Mutating a minibinder against a Pseudomonas aeruginosa alpha-E domain-containing protein

Target sequence: NSATRRSTPAGGFIRLGTFIERADNTLRLLDARYQTQGEAALAGADEGTARGYYQWSALLRALSAFEGYTELYRASPNARNIAELLLLREDVPRSLLSCIEELSEILSGLPGVNGRPAQRLAAELEARVRYTGIDEVLEQGLHTWITDYILLVRQLANAIHSSYLEAA

Starting binder sequence: MTVDEAYNKIVKKVKEKKDNGLSDEIILFMALFIYFIYATNFRAARDDEKGKKKAIEFVSKYGSPELLEKAKEILKKN

Co-folded model of the target and the binder:
């Protein structure tokens, strides 16, 4: 289990891979839903429709987030709340913020000073997402914001590669 | 740098230090890093199975038989 893997430095790379893939998957699935429904969904055009309900509910179930959504918002799924949940809520295991928090924690526990560039980048990303509100994301544009973070997650993975190749 | 080039760099470093006795802990650390590189390769299709294979090959050559079984168990669950 994850506890056993966390007790050894080598297990950190298994967990790093897990959370990088999870962050990438959450970002891509949310963006794909946004692309199919567009700006009209963010303006609420699909609220109260059977199609909107099923499509947003399917996304939430794919990310094991349906019950978390209903407990936190106590409302029918809508684009704004789903974006807030999946990007910014640290209490949602598959959210972007939760994944970045785990990545930062795992990196801080790896031995030596080899990973400082990756550790710095992860800490910077964590701070940026933690102090970002949903209105700021929507003002920037949801697709633009998600696309930027897809690239940043990939840059973090590359930084980890470089940092620990130099150490090896 | 490609993932295969990274793998070869790691192998080269191990060969340079093999006679001085790298610990099983270090070998496992390097093996799981090898897996990570292949599993998170955004420049090409990510390849978990190739990553697992490369990590196991690495341990089979440079680690103890006991470590090999441990590595197989760790990677089988993923």
């Amino acid at each position: 289990n994850s506890a056993t893997r966390r007790s050894t430095p080598a297990g950190g790379f298994i967990r790093l891979g897990t959370f990088i893939e999870r962050a990438d998957n959450t970002l891509r699935l949310l963006d794909a839903r946004y692309q199919t429904q567009g700006e009209a969904a963010l303006a609420g055009a699909d609220e109260g429709t059977a199609r909107g309900y099923y499509q947003w509910s399917a996304l939430l179930r794919a990310l094991s987030a349906f019950e978390g959504y209903t407990e936190l918002y106590r409302a029918s799924p809508n684009a704004r709340n789903i974006a807030e949940l999946l990007l910014l809520r640290e209490d949602v295991p598959r959210s972007l913020l939760s994944c970045i928090e785990e990545l930062s924690e795992i990196l801080s526990g790896l031995p030596g000073v080899n990973g400082r560039p990756a550790q710095r980048l992860a800490a910077e990303l964590e701070a940026r997402v933690r102090y970002t509100g949903i209105d700021e994301v929507l003002e920037q544009g949801l697709h633009t914001w998600i696309t930027d973070y897809i690239l940043l997650v990939r840059q973090l993975a590359n930084a980890i590669h470089s940092s620990y190749l130099e150490a090896a | 740098m490609t993932v295969d080039e990274a793998y070869n760099k790691i192998v080269k470093k191990v060969k340079e230090k093999k006679d001085n006795g790298l610990s099983d802990e270090i070998i496992l650390f390097m093996a799981l890093f090898i897996y990570f590189i292949y599993a998170t390769n955004f420049r090409a299709a990510r390849d978990d199975e190739k990553g697992k294979k490369k990590a196991i090959e690495f341990v089979s050559k440079y680690g103890s038989p006991e470590l090999l079984e441990k590595a197989k168990e760790i990677l089988k669950k993923n």

All structures here are computed, and every binding outcome is a prediction drawn from them, not a measurement.

Trial 1. Honestly, the Phe36Asp mutant looks like a large step backward in predicted binding. Phe36, on the binder's second helix, nestles among target Phe13, Leu16, Gly17, Ile20, Ile160 and His161. Aspartate puts a small charged group into this mostly nonpolar pocket, which probably explains why no reliable pose emerges. The starting design remains the current lead.

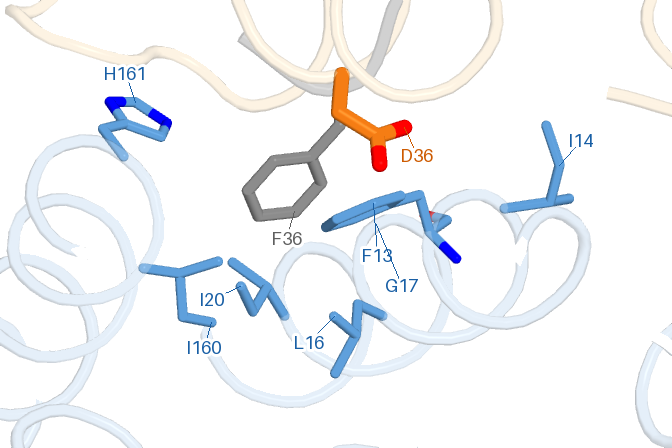
Phe36Asp laid onto the earlier pose near target Phe13, Ile20 and His161, with the old side chain gray, the new one orange and target residues blue. Only one of the repeated predictions is pictured each time, with dashes for its possible hydrogen bonds; the description keeps to bonds found in a majority of the models.

Trial 2. Here Phe29Thr lowers predicted binding. Phe29, earlier on the same helix, rests against target Pro9, Phe13, Pro111 and Tyr164. Threonine is probably too short to cover these rings, and the variant's placement is uncertain. Phe29 stays.

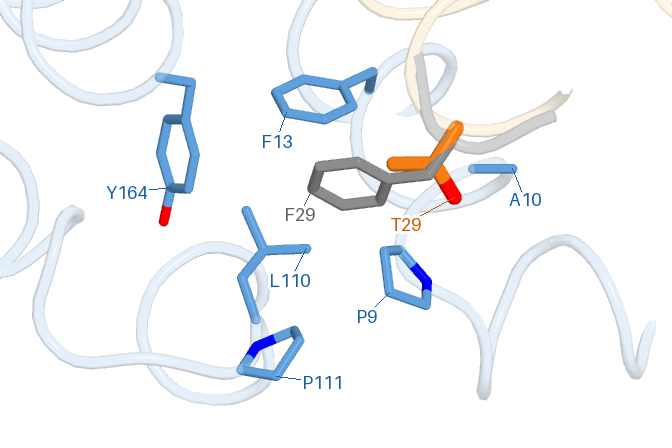
Phe29Thr near target Pro9, Phe13, Pro111 and Tyr164.

Trial 3. Following Ile37Leu + Lys77Glu, the binder is predicted to bind much more weakly. Ile37, on helix 2, only grazes target His161 and Leu165, and Lys77, in the binder's tail, has no lasting contact. The variant has no trustworthy pose, and these sparse contacts do not explain the loss. The pair is dropped.

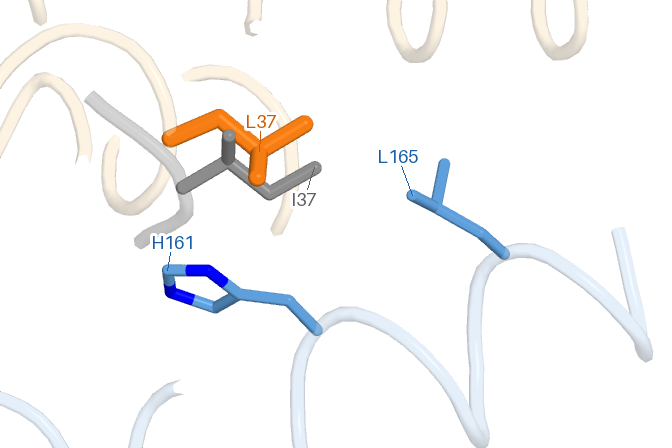
Ile37Leu laid onto the earlier pose beside target His161 and Leu165.

Trial 4. According to the structural model, Leu32Trp + Asn78Tyr decreases binding. Leu32, on helix 2, lies against target Ala10, Phe13 and Ile14, which terminal Asn78 also brushes. The variant docks differently: Trp32 meets target Gly17, Ile20 and Ala157, Tyr78 meets target Thr18 and Glu21, and each makes a backbone hydrogen bond. The added bulk may not fit the original pose. Neither is kept.

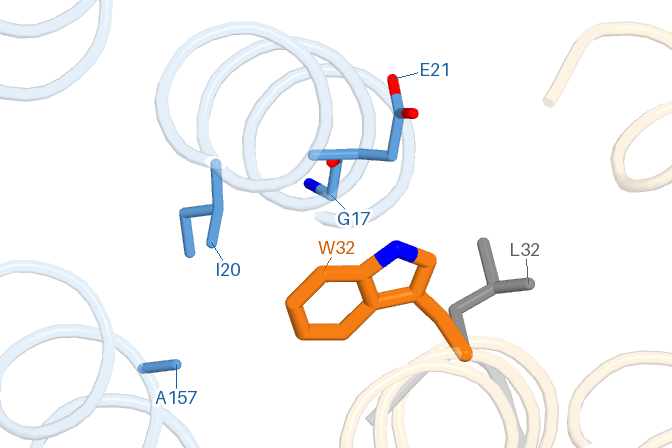
Leu32Trp near target Gly17, Ile20 and Ala157, with the old binder laid onto the new pose.

Trial 5. Asp48Ser + Lys77Glu seems to enhance predicted affinity. Position 48, on helix 3, makes no steady contact before or after. Reversing the charge at 77 gives the previously unengaged tail a salt bridge to target Arg5, a plausible contribution, though the two mutations cannot be separated. Both enter the current lead.

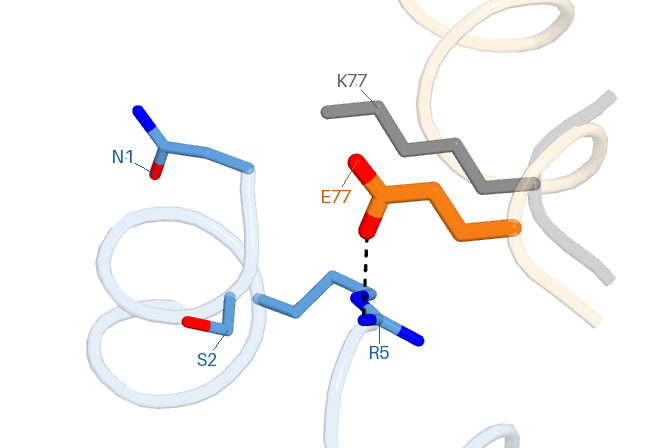
Lys77Glu near target Asn1, Ser2 and Arg5.

Trial 6. Where Val14Ala + Ile74Leu is introduced, computed affinity climbs. Binder position 14, on helix 1, stays clear of the target. On helix 4, Ile74 skims target Arg5 and Ile14, while Leu74 skims only Ile14. Neighboring binder Leu75 now settles against that isoleucine, suggesting an indirect gain in nonpolar packing. Both mutations are carried forward.

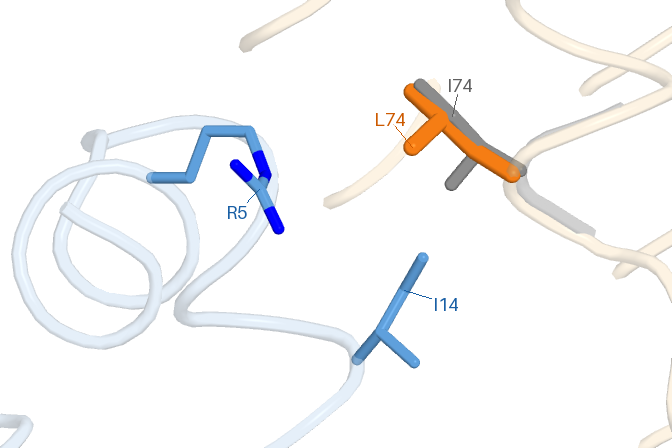
Ile74Leu near target Arg5 and Ile14.

Trial 7. Honestly, Phe42Val + Arg46Lys looks like a major setback in the prediction. Phe42, in the loop after helix 2, spans target Ile20, Asp24, Arg154 and Ala157, whereas valine reaches only Arg154. Lys46 preserves the salt bridge Arg46 makes to target Asp24, so the missing ring is the likelier cause, although it is not tested alone. The current lead stands.

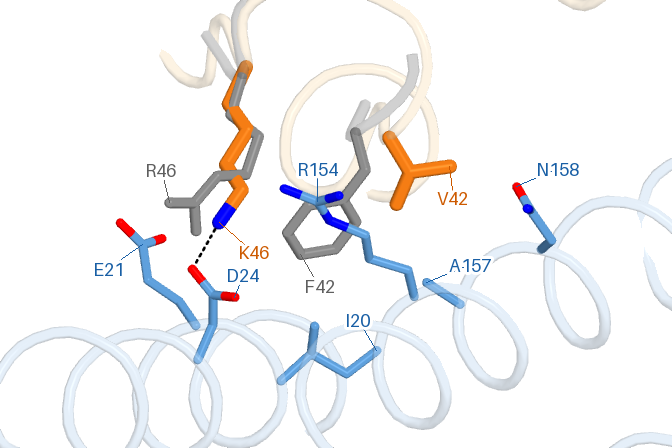
Phe42Val + Arg46Lys near target Ile20, Asp24, Arg154 and Ala157.

Trial 8. Here Ala55Leu sharply lowers predicted binding. Neither side chain at this helix 3 position engages the target, and binder Ile10, Phe29 and Met30 actually gain contact with target Ala168. The contacts do not explain the result, though leucine might crowd the binder's own fold. Ala55 stays.

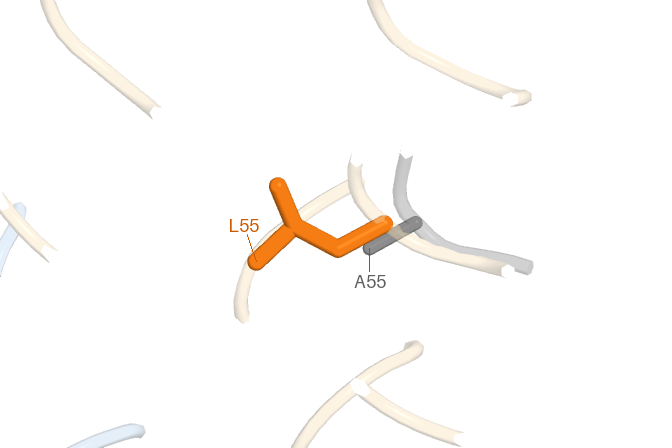
Ala55Leu, with no target residue close enough to draw.

Trial 9. Following Ile37Leu, now made alone, the binder is expected to bind more strongly. Both isomers touch target His161, but binder Met30 gains contact with target Ala168, and binder Arg46 no longer sits near the like-charged target Arg28. A subtle repositioning may be responsible. Leu37 joins the current lead, which also carries Glu77, so the pair from trial 3 evidently depends on its background.

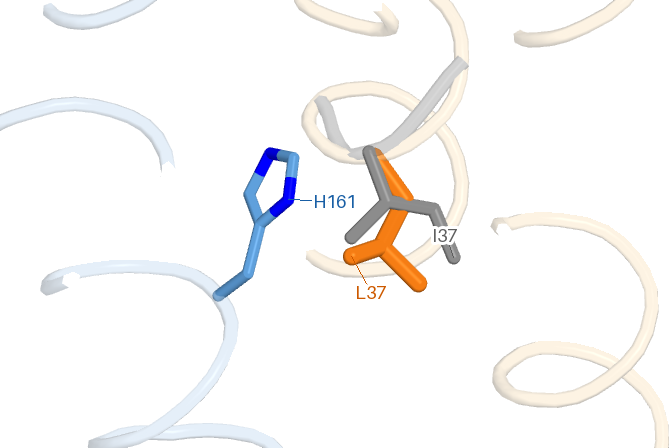
Ile37Leu beside target His161.

Trial 10. According to the structural model, Ile26Lys increases binding. Ile26, early in helix 2, has no persistent contact. The longer lysine hydrogen-bonds to the backbone of target Ala167 and leans on Ala168, which binder Phe29 now touches too. Its flexible chain and amine appear well suited to the exposed end of the target chain. Lys26 is kept.

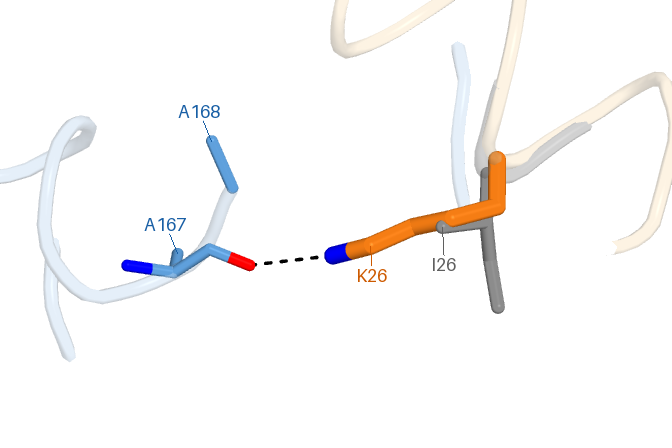
Ile26Lys beside target Ala167 and Ala168.

Trial 11. Leu32Glu + Tyr35Gln seems to diminish predicted affinity. Leu32 covers target Phe13 and Ile14, and Tyr35, a turn further along, also covers Ile14. Glu32 hydrogen-bonds to the backbone of target Gly11 and Gly12 and still touches Phe13, but it leaves Ile14, which Gln35 hardly reaches. The new bonds apparently cannot repay the lost nonpolar cover. Both are discarded.

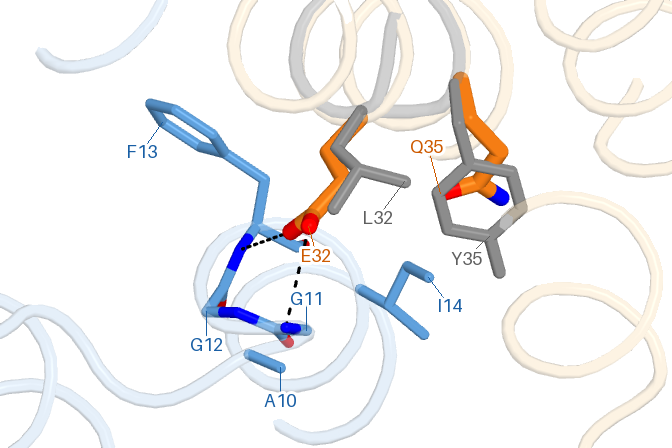
Leu32Glu + Tyr35Gln near target Gly11, Gly12, Phe13 and Ile14.

Trial 12. Where Met1Leu + Met30Gln is made, modelled affinity is roughly preserved. The binder's first residue loosens its hold on target Leu165. Gln30, on helix 2, touches target Ala168 as methionine does, while binder Lys26 stops resting against it. These edge contacts seem forgiving, but the current lead is unchanged.

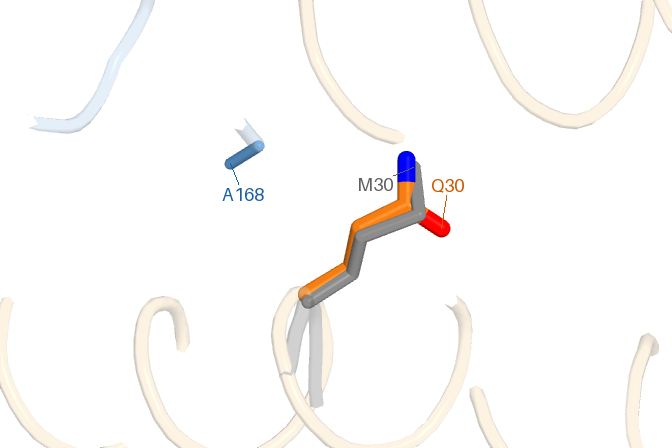
Met30Gln beside target Ala168.

Trial 13. Honestly, the Val3Trp mutant looks like a big step backward in computed binding. Val3, on helix 1, scarcely reaches target His161. Tryptophan presses against it, and binder Lys13 loses its packing against target Ala168. The large ring may push helix 1 out of position. Val3 is retained.

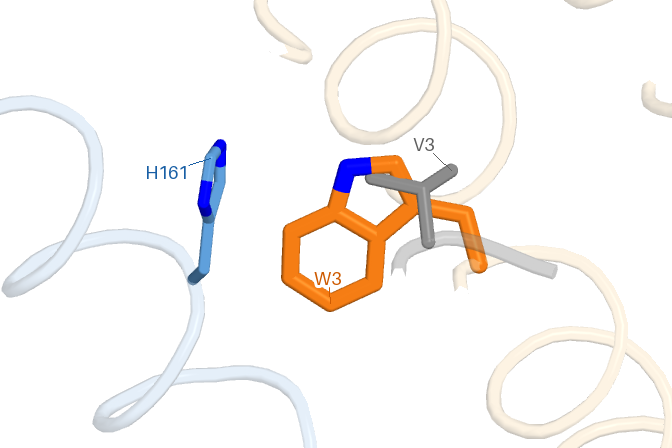
Val3Trp beside target His161.

Trial 14. Here Lys13Glu + Phe29Leu lowers expected binding. Lys13, on helix 1, hydrogen-bonds to the backbone of target Leu165, Glu166 and Ala168. Glutamate still touches Ala168, but cannot donate such bonds. Leu29 keeps target Phe13 and picks up Ala10 while giving up Tyr164 and Ala168. Either loss could matter, and neither mutation is kept.

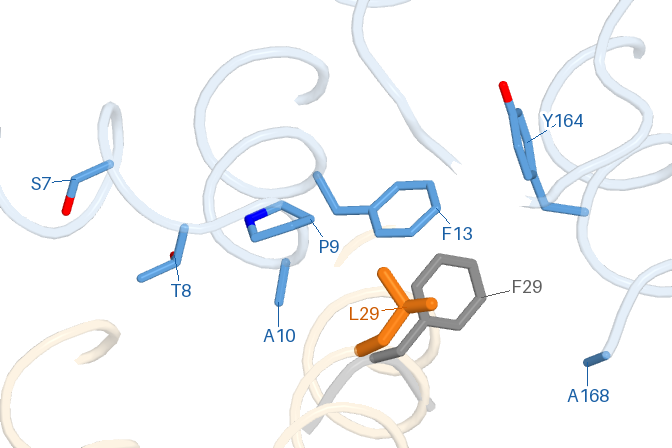
Phe29Leu near target Ala10, Phe13, Tyr164 and Ala168.

Trial 15. Following Phe33Val, the binder is predicted to bind far more weakly. Phe33, midway along helix 2, bridges target Phe13, His161, Tyr164 and Leu165. Valine gains Ala168 but loses His161 and Leu165, and binder Met1 and Tyr35 lose their contacts too. The ring probably both fills this site and helps seat the binder. Phe33 stays.

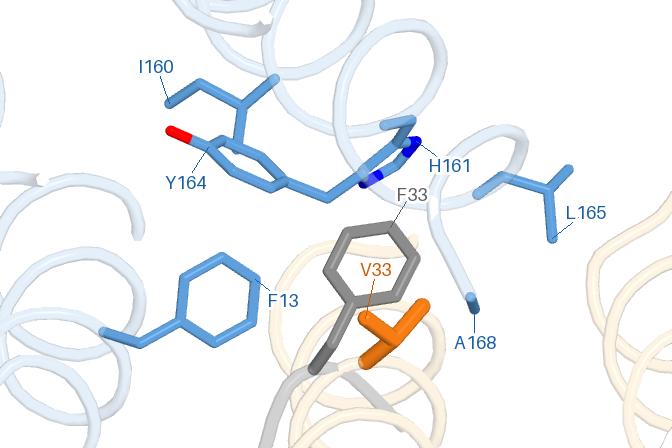
Phe33Val among target Phe13, His161, Tyr164 and Leu165.

Trial 16. According to the structural model, Glu25Phe + Leu37Tyr greatly decreases binding. Phe25, early in helix 2, reaches target Pro9 where glutamate has no steady partner, and Tyr37 touches target His161 as leucine does. However, binder Ala6 loses target Leu165, and binder Lys26 slips off target Ala168. Either ring might shift the binder, and the pair is set aside.

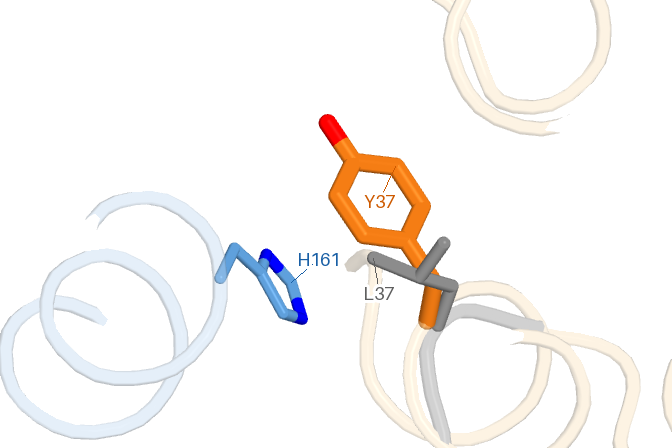
Leu37Tyr beside target His161.

Trial 17. Ile10Val seems to leave predicted affinity about intact. Ile10, on helix 1, lies against target Leu165 and Ala168, while the shorter valine only brushes Leu165. Binder Phe29 gains contact with target Pro111, perhaps compensating. With no clear gain, Ile10 remains.

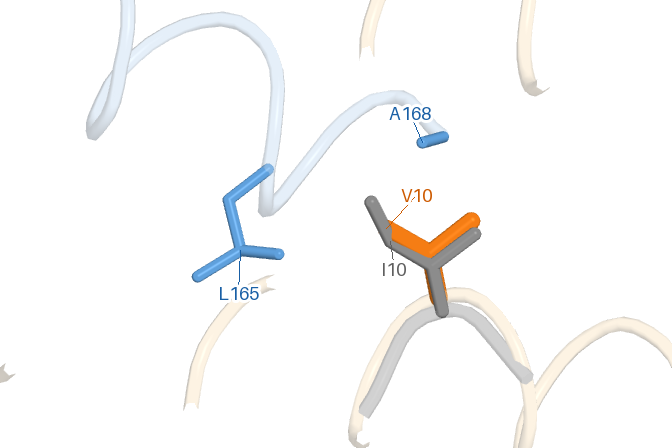
Ile10Val near target Leu165 and Ala168.

The best design overall is the current lead from trial 10, carrying Val14Ala + Ile26Lys + Ile37Leu + Asp48Ser + Ile74Leu + Lys77Glu. It is predicted to bind far better than the start, with a confidently modelled interface, although the salt bridge from Glu77 to target Arg5 is no longer a steady feature.

Final binder sequence: MTVDEAYNKIVKKAKEKKDNGLSDEKILFMALFIYFLYATNFRAARDSEKGKKKAIEFVSKYGSPELLEKAKELLKEN

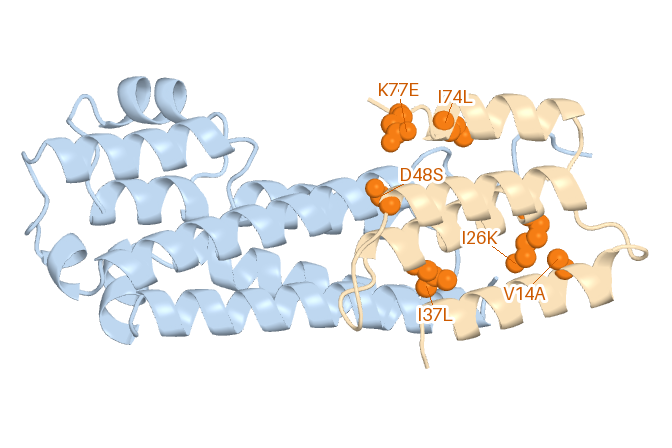
The final complex, with the target pale blue, the binder pale orange and side chains that differ from the start as orange spheres.

The predictions favor a row of large nonpolar side chains against the target helices that carry Phe13 to Ile20 and Arg154 to Leu165. Binder Phe29, Phe33 and Phe36 form its center, each touching target Phe13, and Phe42 appears to extend it to target Ala157. Binder Leu32, Tyr35 and Leu75 cover target Ile14, while Leu37 sits beside target His161.

Around this core, the models favor lysines at binder positions 26 and, less certainly, 13, donating hydrogen bonds to the target's C-terminal backbone. They also retain a hydrogen bond from binder Thr40 to target His161, and a positive side chain at 46 facing target Glu21 and Asp24. Binder positions 1, 10 and 30 appear tolerant of modest changes.

The predictions argue against shrinking the central phenylalanines, trading nonpolar cover for polar groups, or adding bulk at binder positions 3 and 55, and possibly 32 and 37. An extra contact appears to help only when the rest of the interface stays well seated.